The target is a putative peptidoglycan binding domain-containing protein from Bacillaceae.

Target sequence: MKEGGGYGGYNDRYIDLRVDDHPRPIEELIRLYQLRQLYFEKPRPEKVAAIEGTVKEEVAAHLVRLGYLSKERSADREALHEALTVYIHTENFEERQVEKGKIDLDVLQYMKQQPSPNEVG

Starting antibody Fv, with heavy (HC) and light (LC) chains each numbered sequentially: VH: EVQLVESGPALVKPTQTLTLTCSFSGFSLSDFFFIVSWIRQPPGKALEWLALIKAIGGSDYITYSSSLKTRLTISKDTSKSQVVLTMTNMDPVDTATYYCARLRRGPYRPGFYVALWGRGTLVTVSS VL: QPVLTQPPSASGTPGQRVTISCSGSSSFFGLFAISWYQQVPGTAPKLLIYGDTNRPSGVPDRFSGSKSATSASLAISGLQSEDEADYYCAAIDVLDGIQVVFGGGTKLTVL

Here is the predicted structure of the unmutated complex.
């Protein structure tokens, strides 16, 4: 793994975009760029959705898969909100946090792409 | 390697303001993300959390112990790689070892933990 | 009432297994991971366990962590005299801002 020089930030903070030691460097660069957008850019209003219907099912299923929510509590609205809040703060997506009952769909898309904890090793 | 070193006065008189500095090496405060906390321990007593600064994206998030928040200010100086704690109106009960610490996120499960502690600096509050 | 409760003391003899408990509410334990710290007298605390069960590099495998719905445990097998220290459990609460929550500490004596 190389250290040094890459840059992908905003204001006085940045994310390191170097991937030349990664086994799948283009895919990792795409992921890092997506993270840069999630860390530094505010939600676009057209990408904010209510956590209802299909969106609710997806959010709950992925929070369960990622270990933030138990299956037994996945229908509980307050448990879902708490789990999402913990996820947002754990992944450092505070710039993307929106009002209770809603989610930034760019956050949901990243959540869907994340490997399950056991797959990461 | 990452190192944290606390510095400040060893002796403070009651009512004075304490200023403590946490200096870093092997880690830049301009980097992507960091969490730094101040924690104290009175002699023979339990660890007590004081304050935390979390730098993310375009924002800094700062939290304080609810019982002490009116007396505490935490800030960073990116150019000096320092985090500074100020505590006003010191009293003999504030005599303690003061630690700065770096928090990290676990790679697989939700959760943060205190990954690295400074050596601590003893501050005695006495006439 | 403290958020995380530890017994104030524990003891054991060399070679034995000792456990130190850390109790809290089921809602707290369901949301936040527990970490454990060892503090040898006169020194700074040192990380032993994070994420409920993980040992950082350099921590012997005789230290292990576990967690149930309302309790976490640090187990020390093959107890050694150098294990005499204070032990703290902690969690980082991220629901309403980000805060560090410590247990009251447990003084382990090795006889």
């Amino acid at each position: 793994m190389k250290e040094g020089g890459g840059y992908g930030g905003y204001n006085d903070r940045y994310i390191d975009l170097r991937v030349d030691d990664h086994p799948r460097p283009i895919e990792e660069l795409i992921r890092l760029y997506q993270l840069r957008q999630l860390y530094f850019e505010k939600p676009r209003p057209e990408k904010v959705a209510a956590i209802e219907g299909t969106v609710k099912e997806e959010v709950a299923a992925h929070l369960v898969r990622l270990g933030y929510l138990s299956k037994e509590r996945s229908a509980d609205r307050e448990a879902l909100h708490e789990a999402l809040t913990v996820y947002i703060h754990t992944e450092n997506f505070e710039e993307r946090q929106v009002e209770k009952g809603k989610i930034d769909l760019d956050v949901l898309q990243y959540m869907k792409q994340q490997p399950s904890p056991n797959e990461v090793g | 390697e990452v190192q944290l070193v606390e510095s400040g006065p060893a002796l403070v008189k009651p009512t004075q303001t304490l200023t403590l500095t946490c200096s870093f090496s092997g880690f830049s405060l301009s980097d992507f993300f960091f969490i730094v906390s101040w924690i104290r321990q009175p002699p023979g007593k339990a660890l007590e959390w004081l304050a935390l600064i979390k730098a993310i994206g375009g924002s800094d998030y700062i939290t304080y112990s609810s019982s002490l928040k009116t007396r505490l200010t935490i800030s960073k100086d990116t150019s000096k790689s320092q985090v500074v704690l100020t505590m006003t109106n010191m009293d003999p009960v504030d005599t303690a070892t003061y630690y700065c610490a770096r928090l990290r996120r676990g790679p697989y499960r939700p959760g943060f933990y205190v990954a690295l502690w400074g050596r601590g600096t003893l501050v005695t509050v006495s006439s | 009432q403290p958020v995380l409760t530890q017994p104030p003391s524990a003891s054991g003899t060399p070679g034995q297994r000792v456990t130190i408990s850390c109790s809290g509410s089921s809602s707290f334990f369901g949301l936040f991971a527990i970490s454990w710290y060892q503090q040898v007298p006169g020194t700074a605390p040192k990380l032993l366990i994070y994420g409920d069960t993980n040992r950082p590099s350099g921590v012997p495998d005789r230290f292990s962590g576990s967690k149930s719905a309302t309790s976490a445990s640090l187990a020390i097998s093959g107890l050694q005299s150098e294990d005499e220290a204070d032990y703290y459990c902690a969690a980082i609460d991220v629901l309403d801002g980000i805060q560090v929550v410590f247990g009251g500490g447990t003084k382990l004596t090795v006889l």

All structures and binding changes here are computed predictions, and none has been confirmed by measurement.

## Mutant 1: HC 31 and 111

With glutamate in place of HC Asp31 and tyrosine in place of HC Gly111, predicted association is on par with the starting design, which remains the reference.

Neither original residue holds a steady contact. HC Glu31 only grazes target Arg13, and HC Tyr111 finds no partner. The pose shifts, and hydrogen bonds gained elsewhere appear to offset lost packing.

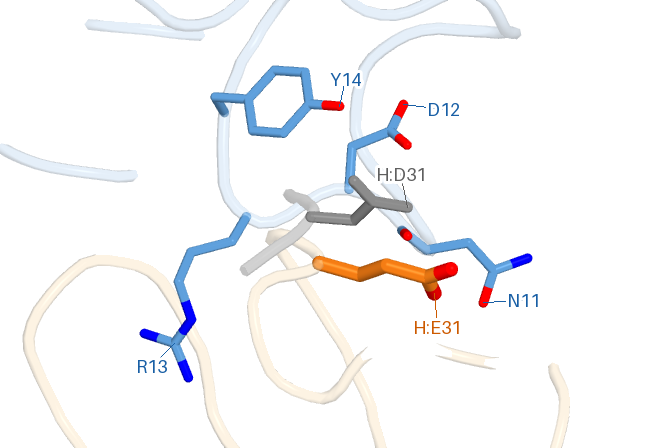
Glutamate in place of HC Asp31 near target Arg13, with the old side chain gray, the new one orange and target residues blue. These views use one predicted model apiece and draw its polar contacts as dashes; the text counts only contacts that most of the models share.

## Mutant 2: HC 56, 57 and 58

Threonine in place of HC Ile56, proline in place of HC Gly57 and leucine in place of HC Gly58 are expected to strengthen the complex. This mutant becomes the reference.

In this stretch of CDR-H2, HC Ile56 packs on target Glu94, whereas the threonine packs on target Glu95 and hydrogen-bonds to it. HC Pro57 gives up glycine's backbone bond to target Arg13 and rests on target Tyr39 and Phe40. HC Leu58 turns glancing contacts into packing on target Phe40, Glu41, Lys42 and Glu95, with a backbone bond to the last.

Replacing two glycines plausibly stiffens the loop and covers an aromatic patch, though no substitution is isolated. The shifted pose also gains a bond from HC Arg109 to target Tyr68 and loses the salt bridge from HC Arg105 to target Glu91.

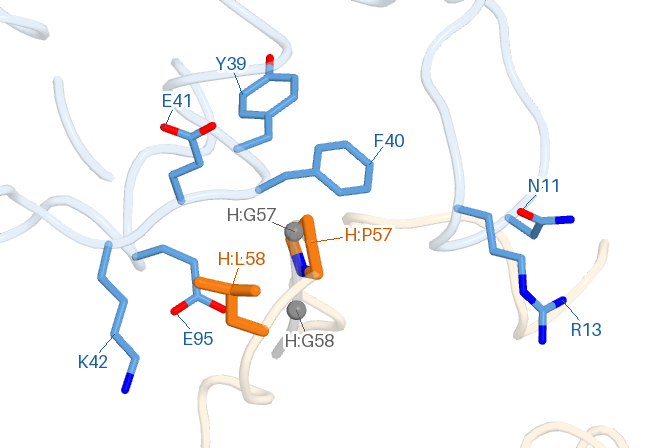
Proline and leucine in place of HC Gly57 and Gly58, beside target Tyr39, Phe40, Lys42 and Glu95.

## Mutant 3: HC 105 and LC 94

Predicted affinity with lysine in place of HC Arg105 and leucine in place of LC Val94 stands above that of the reference. Both substitutions are carried forward.

In CDR-H3, the arginine packs on target Thr90, while the lysine hydrogen-bonds to its backbone. In CDR-L3, leucine keeps valine's partners, target Val86 and His89, and may fit that helical surface more snugly. Either change could supply the gain.

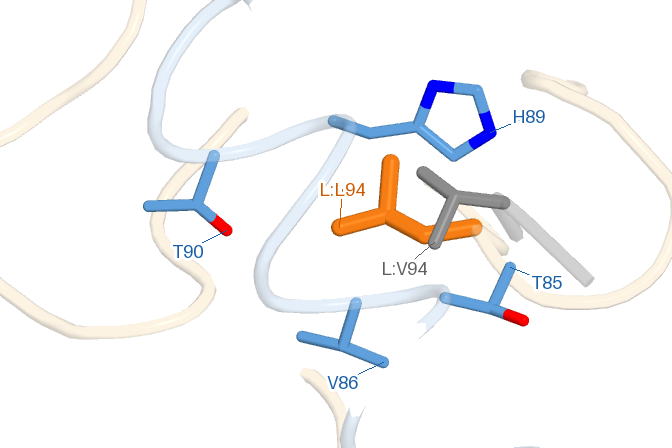
Leucine in place of LC Val94, beside target Val86 and His89.

## Mutant 4: LC 31 and 98

For the binder carrying phenylalanine in place of LC Leu31 and valine in place of LC Ile98, modelled association is disfavored relative to the reference.

The leucine hardly reaches target Glu82, while the ring packs on both Glu82 and Val86. LC Val98 still meets target His89. However, HC Leu58 loses its backbone bond to target Glu95, which may outweigh the added packing.

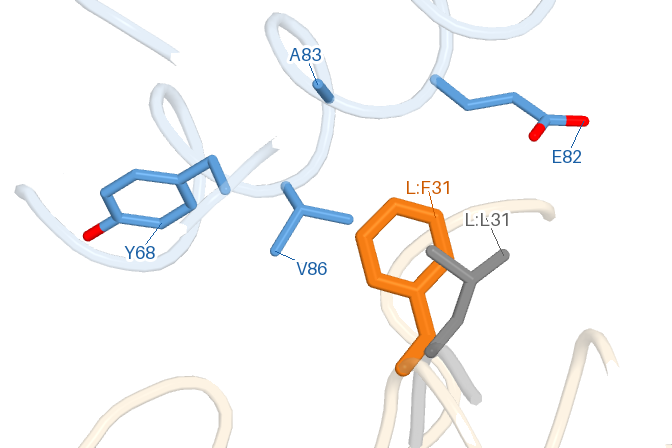
Phenylalanine in place of LC Leu31, beside target Glu82 and Val86.

## Mutant 5: HC 57, LC 32 and 95

Isoleucine in place of both HC Pro57 and LC Phe32, with tyrosine in place of LC Leu95, is expected to weaken the complex greatly.

HC Ile57 keeps proline's aromatic partners and adds target Glu95. LC Ile32 loses a faint contact with target Val86. LC Tyr95 extends beyond target Glu82 to Ala83, Val86 and the Tyr68 backbone. The likely cost is a shifted pose that separates HC Thr56 from target Glu95 and removes HC Lys54's packing on target Glu94.

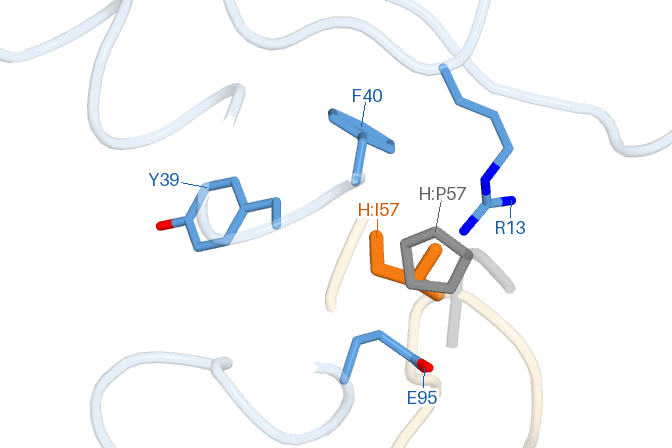
Isoleucine in place of HC Pro57, beside target Tyr39, Phe40 and Glu95.

## Mutant 6: LC 29, 53 and 98

Computed affinity with isoleucine in place of LC Phe29, aspartate in place of LC Thr53 and methionine in place of LC Ile98 is level with the reference, which is retained.

LC positions 29 and 53 make no steady contact before or after. Methionine packs on target His89 as isoleucine does, so the interface changes little.

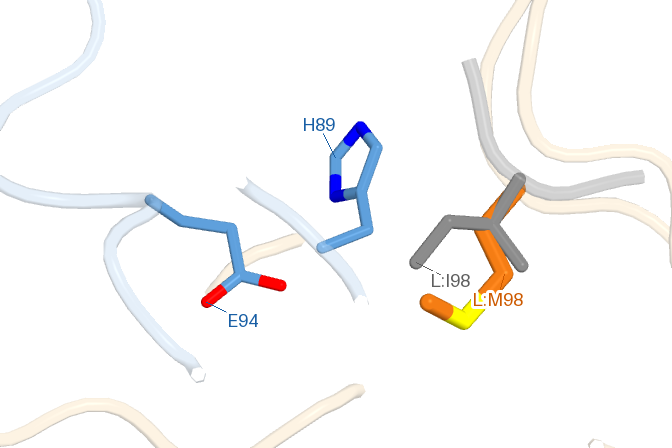
Methionine in place of LC Ile98, near target His89 and Glu94.

## Mutant 7: HC 57 and 58

With isoleucine in place of HC Pro57 and phenylalanine in place of HC Leu58, predicted association is less favorable than in the reference.

HC Ile57 retains target Tyr39 and Phe40 and adds a backbone bond to Arg13. HC Phe58 keeps leucine's contacts except target Glu41. These small differences explain little, although losing proline's rigidity may matter.

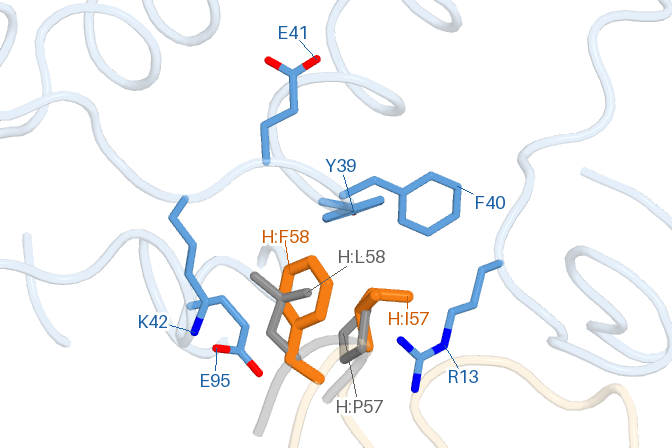
Isoleucine and phenylalanine in place of HC Pro57 and Leu58, near target Arg13, Tyr39, Phe40 and Glu95.

## Mutant 8: HC 31, 33 and 57

Glutamate in place of HC Asp31, leucine in place of HC Phe33 and glutamine in place of HC Pro57 are expected to weaken the complex severely.

HC position 31 stays out of contact. HC Leu33 keeps target Asn92 but loses Tyr39, and polar HC Gln57 trades both aromatic partners for a backbone bond to target Arg13. The pose shifts and HC Thr56 releases target Glu95, losses that a restored salt bridge to target Glu91 apparently cannot repay.

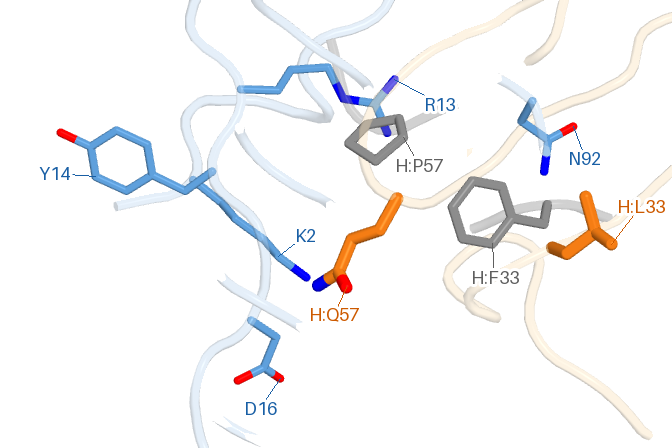
Leucine and glutamine in place of HC Phe33 and Pro57, near target Arg13 and Asn92, with the old binder overlaid on the new pose.

## Mutant 9: HC 61, 105 and 109

Predicted affinity with tryptophan in place of HC Tyr61, serine in place of HC Lys105 and tyrosine in place of HC Arg109 falls far below the reference.

HC Trp61 keeps target His89 but loses Glu94. HC Ser105 preserves the bond to the target Thr90 backbone. HC Tyr109 only brushes target Tyr68, where arginine both packs and hydrogen-bonds. That loss probably contributes, as does reduced CDR-H2 packing in the shifted pose.

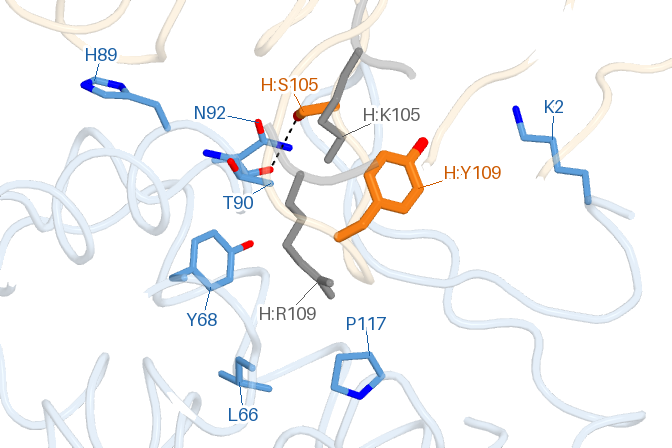
Serine and tyrosine in place of HC Lys105 and Arg109, near target Tyr68 and Thr90.

## Mutant 10: HC 31, LC 94 and 95

For the binder carrying histidine in place of HC Asp31, tyrosine in place of LC Leu94 and methionine in place of LC Leu95, modelled association is less favored than for the reference.

HC position 31 again lacks a partner. Both LC replacements keep the leucines' contacts, and methionine adds target Thr85. Their different shapes may drive the pose shift, which draws CDR-H2 toward target Arg13 and detaches HC Thr56 from target Glu95.

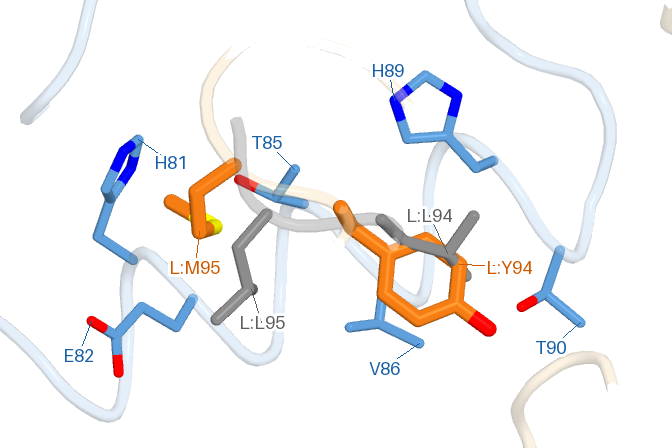
Tyrosine and methionine in place of LC Leu94 and Leu95, beside target Glu82, Thr85, Val86 and His89.

## Mutant 11: HC 59 and 112

Leucine in place of HC Ser59 and valine in place of HC Phe112 are expected to destabilize the complex substantially.

Serine bonds to target Glu95 through both side chain and backbone, whereas leucine, lacking a hydroxyl, scarcely touches it. The shorter HC Val112 loses phenylalanine's packing on target Thr90. The binder adopts a different pose, suggesting that at least one of these contacts anchors it.

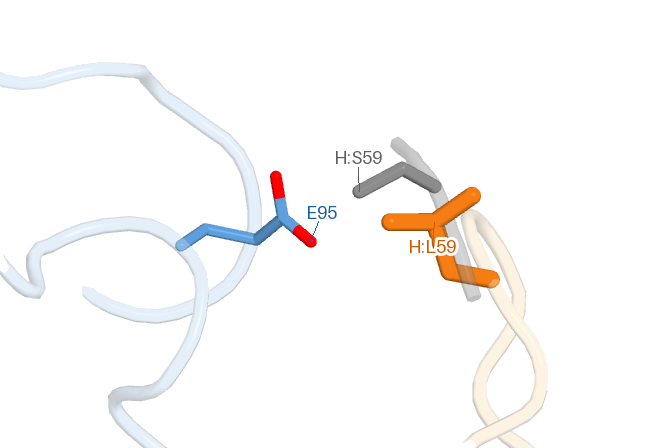
Leucine in place of HC Ser59, near target Glu95.

## Mutant 12: HC 33, 58 and LC 98

Computed affinity with lysine in place of HC Phe33, methionine in place of HC Leu58 and tyrosine in place of LC Ile98 stands below the reference.

HC Lys33 merely skims target Tyr39 and Asn92, on which phenylalanine packs. HC Met58 gains target Tyr10 but loses Glu41, Lys42 and the backbone bond to Glu95. LC Tyr98 adds hydrogen bonds to target His89 and Glu94, but may compete with HC Lys54, which loses contacts with both as the pose shifts.

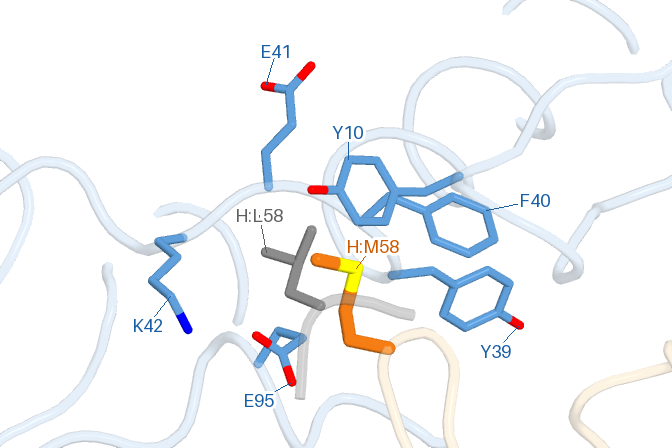
Methionine in place of HC Leu58, near target Tyr10, Phe40 and Glu95.

## Mutant 13: HC 57, 61 and LC 98

With tryptophan in place of HC Pro57, serine in place of HC Tyr61 and tyrosine in place of LC Ile98, predicted association is strongly disfavored relative to the reference.

HC Trp57 spreads from the aromatic patch onto target Arg13, Tyr14 and Ile15. HC Ser61 abandons target His89 and Glu94, while LC Tyr98 bonds to both. The pose shifts, costing packing at target Glu94 and Glu95, so the broader footprint seems a poor exchange.

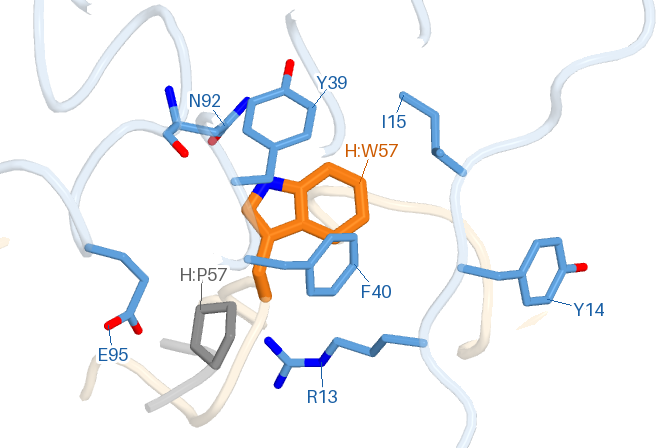
Tryptophan in place of HC Pro57, beside target Arg13, Tyr14, Ile15, Tyr39 and Phe40.

## Mutant 14: HC 57, 58 and LC 31

Phenylalanine in place of each of HC Pro57, HC Leu58 and LC Leu31 is expected to leave the complex much weaker.

HC Phe57 swaps target Tyr39 for Arg13, and HC Phe58 keeps its packing but loses the backbone bond to target Glu95. LC Phe31 gains packing on target Glu82, Ala83 and Val86. The shifted pose breaks HC Arg109's bond to target Tyr68 and brings HC Lys76 near target Arg13, a probable repulsion.

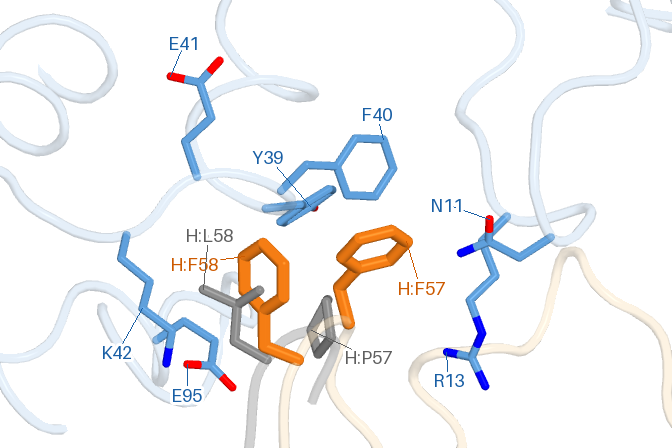
Phenylalanines in place of HC Pro57 and Leu58, near target Arg13, Phe40, Lys42 and Glu95.

## Mutant 15: HC 109, 110 and LC 95

Predicted affinity with tyrosine in place of HC Arg109, phenylalanine in place of HC Pro110 and glutamate in place of LC Leu95 lies far below the reference.

As the pose shifts, HC Tyr109 leaves target Tyr68 for Pro117 and Val120, and HC Phe110 loses proline's packing on target Val86. LC Glu95 loses leucine's contact with target Glu82, plausibly because like charges repel.

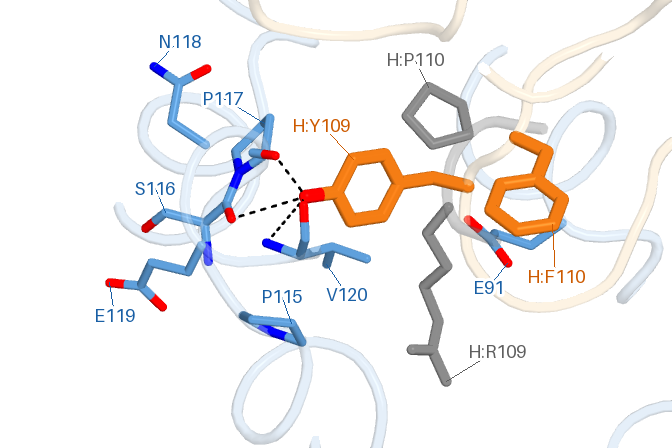
Tyrosine and phenylalanine in place of HC Arg109 and Pro110, near target Pro117 and Val120, with the old binder overlaid on the new pose.

## The resulting design

Mutant 3 is the best overall, with a confidently modelled interface and predicted binding far better than the start. It carries HC Thr56, Pro57, Leu58 and Lys105, plus LC Leu94.

Final sequence: VH: EVQLVESGPALVKPTQTLTLTCSFSGFSLSDFFFIVSWIRQPPGKALEWLALIKATPLSDYITYSSSLKTRLTISKDTSKSQVVLTMTNMDPVDTATYYCARLRKGPYRPGFYVALWGRGTLVTVSS VL: QPVLTQPPSASGTPGQRVTISCSGSSSFFGLFAISWYQQVPGTAPKLLIYGDTNRPSGVPDRFSGSKSATSASLAISGLQSEDEADYYCAAIDLLDGIQVVFGGGTKLTVL

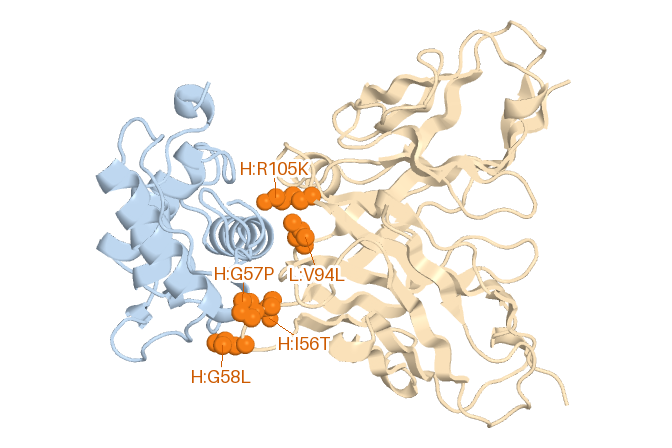
The final complex, with the target pale blue, the binder pale orange and side chains that differ from the start as orange spheres.

The predictions favor a CDR-H2 that meets target Glu94 and Glu95 with polar groups: a positive HC Lys54 for the former, and the small hydroxyl-bearing HC Thr56 and Ser59 for the latter. Between those two, compact, nonpolar HC Pro57 and Leu58 cover the target Tyr39 and Phe40 patch, helped by aromatic HC Phe32 and Phe33.

Along the target helix from Glu82 to Thr90, the models favor medium aliphatic residues at LC 94, 95 and 98, proline at HC 110, and aromatic rings at HC 61 and 112. HC Lys105 and Arg109 supply hydrogen bonds to the target Thr90 backbone and Tyr68.

Because substitutions always come in groups, these preferences are inferences. The predictions argue against replacing HC Pro57 with larger residues, placing an acid near target Glu82, and gaining contacts around target Arg13 at the expense of those with Glu94 and Glu95.